# What Does This Regulator's Surface Ask of a Nanobody?

Let us begin with a phenylalanine. It lies on the target's surface, where a strand gives way to a helix, and a greasy aromatic ring in such a place invites company. Around it are leucines, valines and alanines, then glutamines, and further along a stretch crowded with acidic and basic side chains. What should a binder bring to a surface like that?

The target is a MarR-family DNA-binding transcriptional regulator from Pseudomonadota. The binder is a nanobody, numbered sequentially along its chain. No one has measured binding here: the structures and the outcomes alike are computed by a structure prediction model.

Target sequence: MEAFFFGYQAFTAKPDEMLARRGLSRVHHRILFFIARYPGLSVKELLGYLGVSKQALSTPLRQLVEMRLVQSVTAEDDKRKRLLGFTAEGAKLEQALRREQARILQRVFAETGEQAVEGWLAVNRALSAGRLAGGEED

Starting nanobody sequence: EVQLVESGGGLVQAGGSLRLSCVASGIIISNNFMAWYRQPPGNERDWVATIVRSYTLYADSVKGRFTVSRDNAKNTLYLQMNSLEPEDTATYYCWDQTNNIWGQGTLVTVSS

Here is the predicted structure of the unmutated complex.
Amino acid sequence: MEAFFFGYQAFTAKPDEMLARRGLSRVHHRILFFIARYPGLSVKELLGYLGVSKQALSTPLRQLVEMRLVQSVTAEDDKRKRLLGFTAEGAKLEQALRREQARILQRVFAETGEQAVEGWLAVNRALSAGRLAGGEED
Amino acid sequence: EVQLVESGGGLVQAGGSLRLSCVASGIIISNNFMAWYRQPPGNERDWVATIVRSYTLYADSVKGRFTVSRDNAKNTLYLQMNSLEPEDTATYYCWDQTNNIWGQGTLVTVSS
């Protein structure tokens, strides 16, 4: 339990500093992560991945749109469907955050070796089974 | 390996039309979140239009004059530019957010 907690804390420390400089928090990072993973995802799909209420999402998502980091594209013939992606600036921010996390992982993977990486992947896949399908898989 | 290549830029008189192409190789762009940006001389890169699946969004300055479209069979993104104005003079770039790749740009010059 402690290893998971402290590993997570270390993994997120630098990205949290980078976001805080822009007045942004962890919830914004999670939004950016899923938009990067699934460009063009709907707001409904994003809610499913985050596992939060519509109310909990609406303010941080609106902030990202107002800051011109995220675009919300509405269909002409279906105003209820909103698809999400980055602006060029939003993509640049997410890429910078991801680079810092990749730097940490690259160092740790080099120190612990290939078998540890495979074990880490296997554990996380088992832990997230059934939840990882977040709106894509049935 | 993976590239976006813009073409179709050039010199055109005000009121004229141009069609820009962005040909993708090494990736499939159908359904991708893609955009056109432009950079006027001496200025920052400005957003022009976005397409994702069949959905489009336009900057106010180009609404009604520009149309973004995609030909999946040719793996090509287009920007149809009508009623061109001197203010449209810029280098035009296509961008694929899904793969985070930019093209090299194509210059459009609109003379009065």
């Amino acid at each position: 339990m402690e290893a998971f907690f402290f590993g997570y804390q270390a993994f997120t420390a630098k990205p949290d500093e980078m976001l805080a400089r822009r007045g942004l928090s962890r919830v914004h990072h999670r939004i950016l992560f899923f938009i990067a993973r699934y460009p063009g995802l709907s707001v409904k799909e994003l809610l499913g991945y985050l596992g939060v209420s519509k109310q909990a999402l609406s303010t941080p998502l609106r902030q990202l749109v107002e800051m011109r980091l995220v675009q919300s594209v509405t269909a002409e013939d279906d105003k209820r469907k909103r698809l999400l992606g980055f602006t060029a600036e939003g993509a640049k921010l997410e890429q910078a955050l991801r680079r810092e996390q990749a730097r940490i992982l690259q160092r740790v993977f080099a120190e612990t070796g290939e078998q540890a990486v495979e074990g880490w992947l296997a554990v996380n896949r088992a832990l997230s089974a059934g939840r990882l399908a977040g709106g894509e898989e049935d | 390996e993976v590239q976006l290549v813009e073409s179709g830029g050039g010199l055109v008189q005000a009121g004229g039309s141009l069609r820009l192409s962005c040909v993708a190789s090494g990736i499939i762009i159908s359904n991708n979140f893609m955009a056109w940006y432009r950079q006027p001389p001496g200025n920052e890169r400005d957003w022009v239009a976005t397409i994702v699946r069949s959905y489009t969004l336009y900057a106010d300055s180009v609404k009604g004059r520009f149309t973004v479209s995609r030909d999946n069979a040719k793996n090509t993104l287009y920007l149809q530019m009508n009623s061109l104005e001197p203010e449209d003079t810029a280098t035009y770039y296509c961008w694929d957010q899904t793969n985070n790749i930019w093209g090299q740009g194509t210059l459009v010059t609109v003379s009065s």

That phenylalanine is the target's F86. In the starting model, the binder's W95 and Q97 both reach it. Each trial below alters the parent sequence, meaning the best design so far.

## Trial 1: R53H

R53 sits in the binder's CDR2. It packs against the target's L83, while its positive charge lies near that of the target's K81. Assume R53H were introduced. Is binding to the target predicted to drop?

Result: Yes, predicted to drop, and by a large margin. The model finds no placement it trusts, so H53 has no contacts we can read. Histidine is shorter than arginine and mostly uncharged, so it may lose reach across L83; easing the like charges near K81 does not appear to compensate. The parent sequence stands.

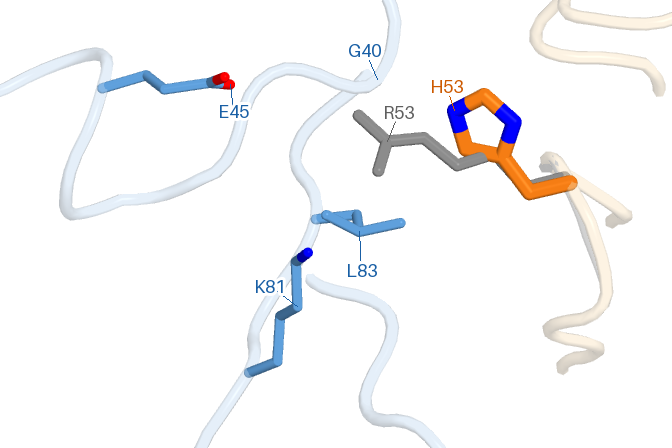
R53H, with the old side chain in gray, the new one in orange and target residues G40, E45, K81 and L83 in blue, the variant laid onto the earlier design's pose. Here and below, any dashes link polar atoms that lie close in one sampled model; the discussion ignores those that don't recur across predictions.

## Trial 2: F33Y with Y55T

Now two substitutions together. F33, in CDR1, packs on the target's V73, L84 and G85. Y55, in CDR2, packs on the target's A75 and L83. Real talk: is this pair bad news for binding?

Result: Yes, predicted binding suffers badly. Neither Y33 nor T55 ends up in a reliable pose. Threonine is much smaller than tyrosine and may cover less of the surface, but the pair cannot tell us which change does the harm. The parent sequence is unchanged.

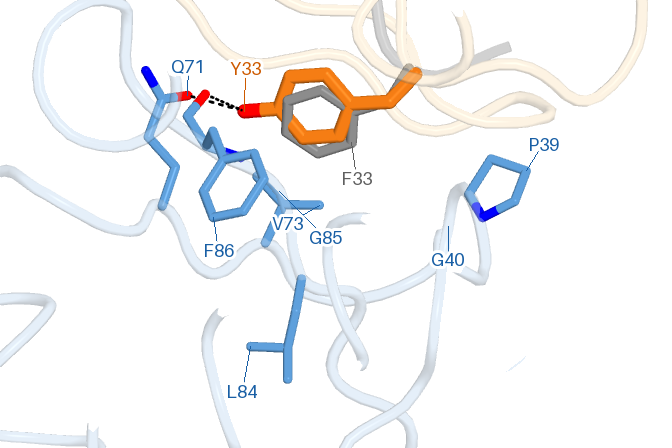
Close-up of F33Y, with target residues including V73, L84, G85 and F86.

## Trial 3: F33R

Take position 33 alone. The parent's F33 still lies against the target's V73, L84 and G85. Suppose you are working through a panel of designs and want a view: does F33R make the binder stick better to the target?

Result: No, it is predicted to make binding much worse. The model cannot dock R33 with confidence. The likely reason is charge: arginine brings a positive one to a spot where phenylalanine had mainly nonpolar neighbors. F33 stays.

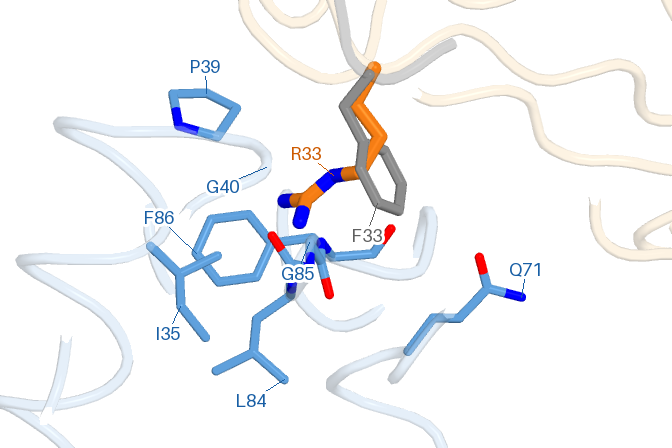
Close-up of F33R, laid onto the earlier design's pose, with target residues including L84, G85 and F86.

## Trial 4: R53A

Back to R53, which rests on the target's L83 with K81 close by. True or false: R53A would boost the binder's affinity for the target.

Result: False; predicted affinity goes down, and far down. Again no dependable pose emerges. Alanine removes the like charge near K81, but it also removes nearly all of the side chain, and that lost bulk is a plausible cause. R53 stays in the parent sequence.

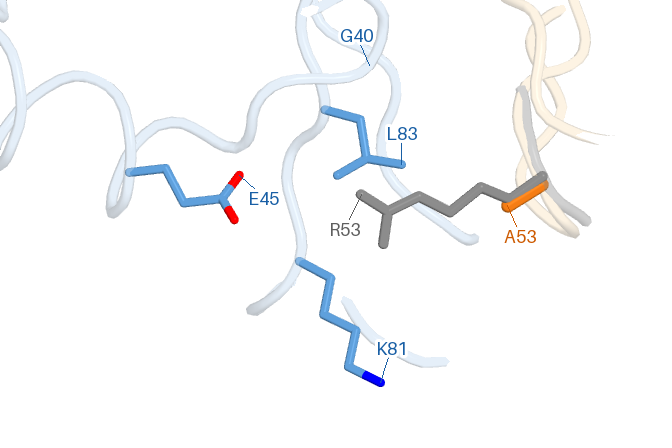
Close-up of R53A, with target residues G40, E45, K81 and L83.

## Trial 5: T50V

T50, in CDR2, makes a hydrogen bond to the target's Q71. Valine is nearly the same size as threonine but has no hydroxyl. Should we expect T50V to boost binding?

Result: No, expect a steep decline, according to the prediction. V50 is left without a trustworthy position on the target. Valine's side chain cannot hydrogen-bond to Q71, and that is probably part of the trouble. The parent sequence keeps T50.

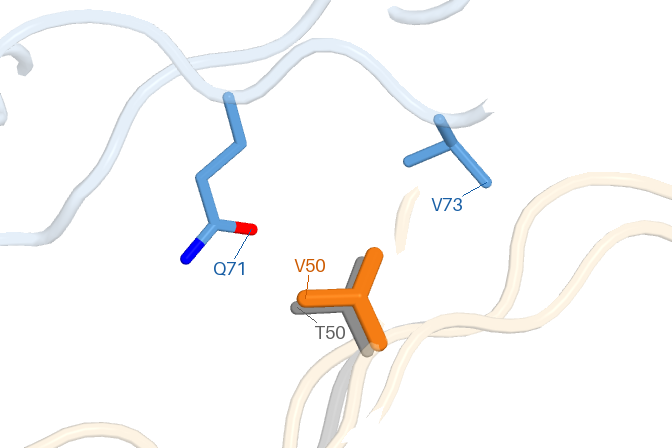
Close-up of T50V, with target residues Q71 and V73.

## Trial 6: F33Y with L57F

F33Y returns with a new partner. F33 packs on the target's V73, L84 and G85; L57, in CDR2, also packs on V73. Assume F33Y and L57F were introduced together. Is binding predicted to drop?

Result: Yes, predicted to drop sharply. The complex loses its confident arrangement, so neither new side chain can be assigned contacts. Phenylalanine is bulkier than leucine and may crowd the spot by V73, yet tyrosine could equally be at fault. The parent sequence remains the starting one.

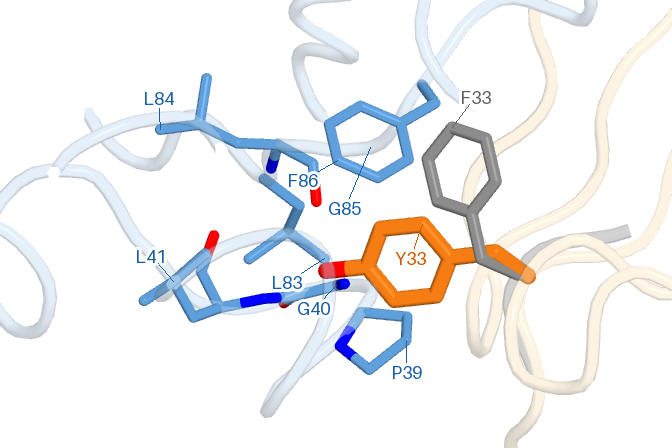
Close-up of F33Y, laid onto the earlier design's pose, with target residues including L83, L84, G85 and F86.

## Trial 7: Y55E

Y55 packs on the target's A75 and L83. Glutamate would bring a negative charge to a neighborhood that already holds the target's E76 and D77. So, is Y55E bad news for binding?

Result: No, good news: predicted binding rises, a plain improvement. E55 still packs on A75, and its side chain hydrogen-bonds to the backbone of E76, despite the like charges of E76 and D77 nearby. Elsewhere, the binder's R53 gains a hydrogen bond to the backbone of the target's G40. These new polar contacts may outweigh the repulsion. Y55E joins the parent sequence.

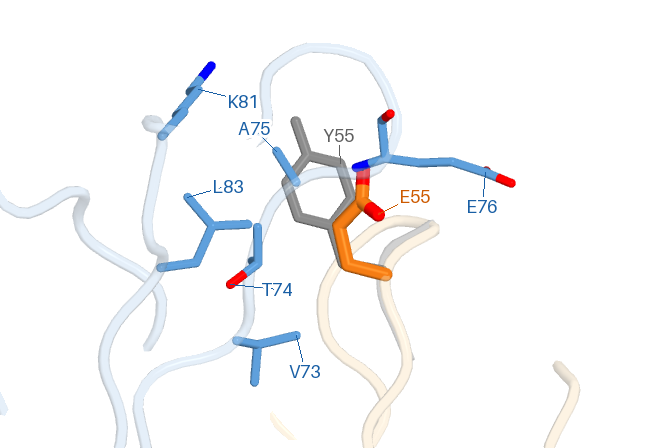
Close-up of Y55E, with target residues V73, T74, A75, E76, K81 and L83.

## Trial 8: T50S

T50 still hydrogen-bonds to the target's Q71. Serine keeps the hydroxyl and drops only a methyl group. For that same panel of designs: does T50S make the binder stick better?

Result: No, it is predicted to make binding far worse. S50 has no settled pose. Because serine can still hydrogen-bond, the contacts do not explain so large a fall. The parent sequence, now with E55, keeps T50.

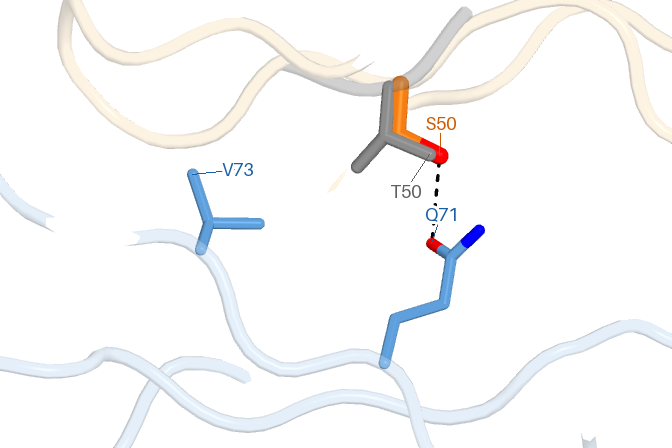
Close-up of T50S, with target residues Q71 and V73.

## Trial 9: R53M

R53 now does more than before: it hydrogen-bonds to the backbone of the target's G40 and packs on L83, still close to K81. Methionine is long but uncharged. True or false: R53M would boost affinity.

Result: False; predicted affinity falls heavily. M53 cannot be placed with any certainty. Methionine keeps length and greasiness but cannot replace arginine's polar contact with G40, which is one likely reason. R53 stays.

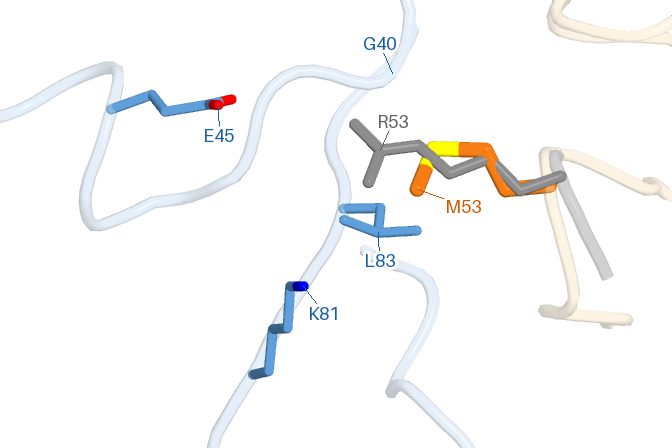
Close-up of R53M, laid onto the earlier design's pose, with target residues G40, E45, K81 and L83.

## Trial 10: W95V

W95, in CDR3, packs on the target's F86, T87, A88 and A91. Should we expect W95V to boost binding?

Result: No, expect a severe decline, the model predicts. V95 yields no pose worth reading. Valine is far smaller and has no aromatic ring, so it probably cannot cover the same four residues. W95 remains in the parent sequence.

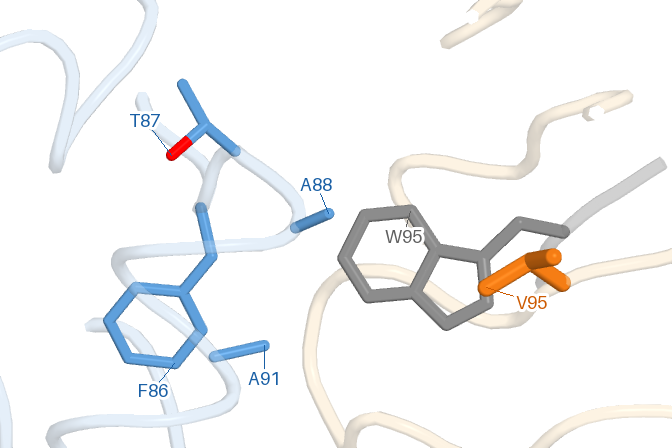
Close-up of W95V, with target residues F86, T87, A88 and A91.

## Trial 11: F33W with T98S

In the current parent sequence, F33 packs on the target's L84 and G85, while T98, in CDR3, only grazes P39. Assume F33W and T98S were introduced together. Is binding predicted to drop?

Result: No, it is predicted to rise, a plain gain. W33 packs on the target's Q71, V73, L83, L84 and G85, and its side chain hydrogen-bonds to the backbone of F86. S98 still just grazes P39. Tryptophan's larger surface fits the wider contact, though the trial does not separate the two changes. Both enter the parent sequence.

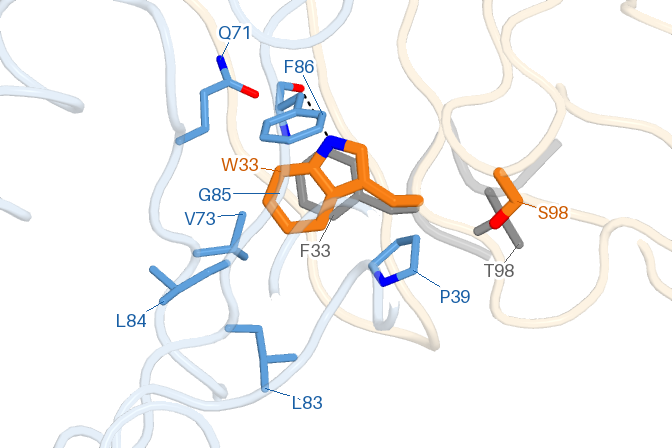
Close-up of F33W and T98S, with target residues including P39, Q71, L83, L84 and F86.

## Trial 12: T50Q with E55L

T50 hydrogen-bonds to the target's Q71. E55 packs on A75 and E76 and hydrogen-bonds to the backbone of E76, with D77 also near. Is swapping in Q50 and L55 bad news?

Result: Yes, predicted binding suffers greatly. The model gives neither residue a firm position. Leucine's side chain cannot make E55's hydrogen bond, a possible cause, but the longer Q50 may matter as much. The parent sequence is unchanged.

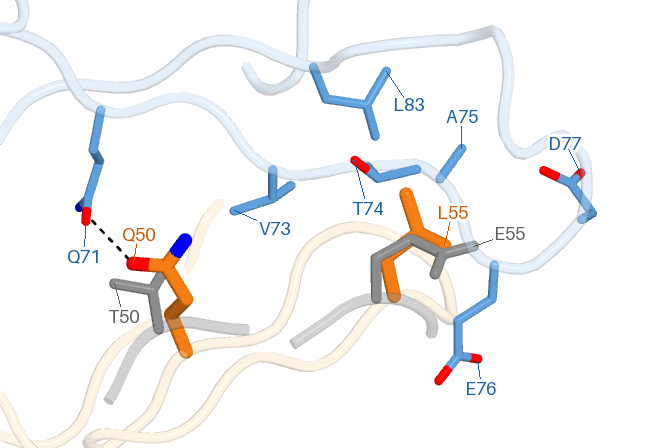
Close-up of E55L and T50Q, with target residues including Q71, A75, E76 and D77.

## Trial 13: L57A

L57 packs on the target's V73. Alanine would trim it to a stub. One more for the panel: does L57A make the binder stick better?

Result: Yes, it is predicted to improve binding plainly. A57 still packs on V73, but the whole pose shifts. The binder's W47 now reaches V73, and V52 reaches P39 and G40. In exchange, W33 loses its hydrogen bond to F86, and Y37 loses its contacts with A88. The smaller side chain may allow the new fit. L57A joins the parent sequence.

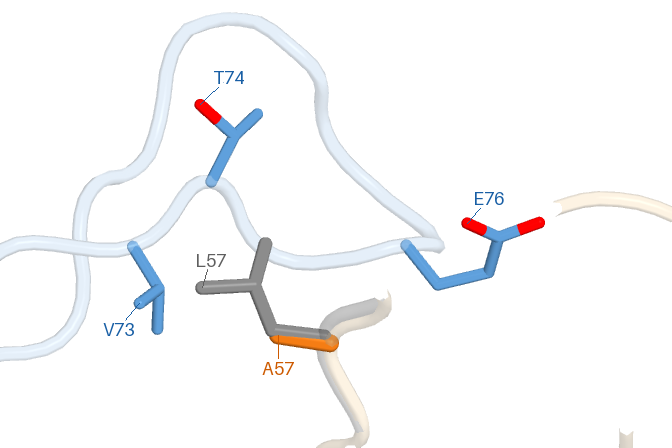
Close-up of L57A, the old binder laid onto the new pose, with target residues V73, T74 and E76.

## Trial 14: W33F with E55Y

After the shift, W33 packs on the target's G40, V73, L83, L84 and G85. E55 forms a salt bridge with K81 and packs on L83, with D77's like charge nearby. True or false: W33F with E55Y would boost affinity.

Result: False; predicted affinity goes down by a large margin. F33 keeps only G40 and G85, while Y55 packs on K81 and L83. The backbone hydrogen bond from the binder's N99 to the target's Q95 also disappears. Tyrosine has no negative charge to pair with K81, a likely contributor, but the shares of blame stay unknown. W33 and E55 stay.

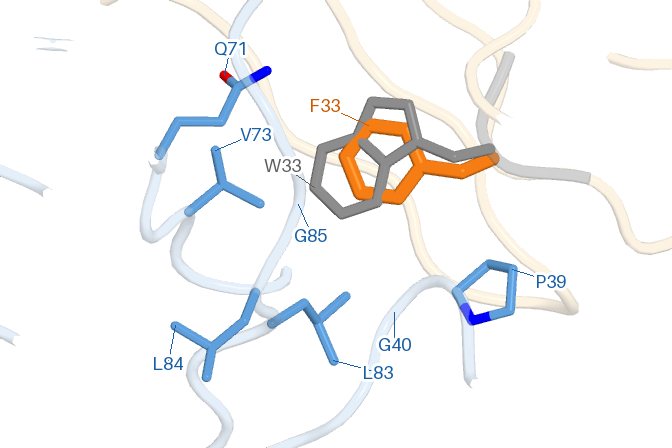
Close-up of W33F, with target residues including G40, V73, L83, L84 and G85.

## Trial 15: I28T

I28, in CDR1, has no steady contact with the target. Should we expect I28T to boost binding?

Result: No, expect no real change, by the prediction. T28 has no steady target contact either, which fits the level outcome. The parent sequence keeps I28.

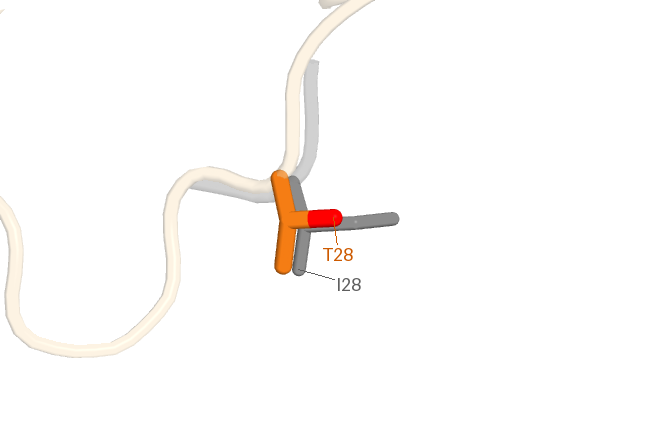
Close-up of I28T, with no target residue close enough to be drawn.

## The Design That Emerges

The best design carries F33W, Y55E, L57A and T98S, and is predicted to bind far better than the starting one.

Final nanobody sequence: EVQLVESGGGLVQAGGSLRLSCVASGIIISNNWMAWYRQPPGNERDWVATIVRSETAYADSVKGRFTVSRDNAKNTLYLQMNSLEPEDTATYYCWDQSNNIWGQGTLVTVSS

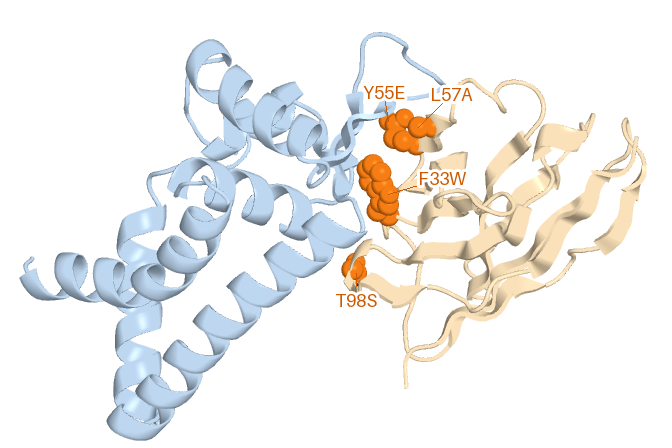
The whole final complex, with the target in pale blue, the binder in pale orange and the side chains that differ from the start as orange spheres.

## What Does This Target Want From a Binder?

Where does the interface rest? At position 33, the predictions favor a broad aromatic against the target's V73, L83, L84 and G85. Tryptophan is in the best design, though it arrives with T98S; arginine fails alone, and tyrosine fails only in company. At position 95, tryptophan covers F86 and the start of the helix, and valine is a poor substitute.

And CDR2? Position 50 favors threonine: valine and serine each fail alone, so a hydroxyl by itself does not seem enough. Position 53 favors arginine, which finally hydrogen-bonds to the backbone of P39 and G40; histidine, alanine and methionine all fail. Position 55 favors glutamate, which gains alone over tyrosine and ends up paired with K81. Threonine, leucine and the return to tyrosine fail there, but always beside another change. Position 57 favors a small alanine over leucine; phenylalanine's failure is clouded by its partner.

What should we avoid? The predictions warn against a positive charge at position 33, trimming W95, and replacing R53 merely because K81 is near. Position 28, away from the target, appears tolerant of threonine. Whether any of this holds in a real binding experiment remains an open question.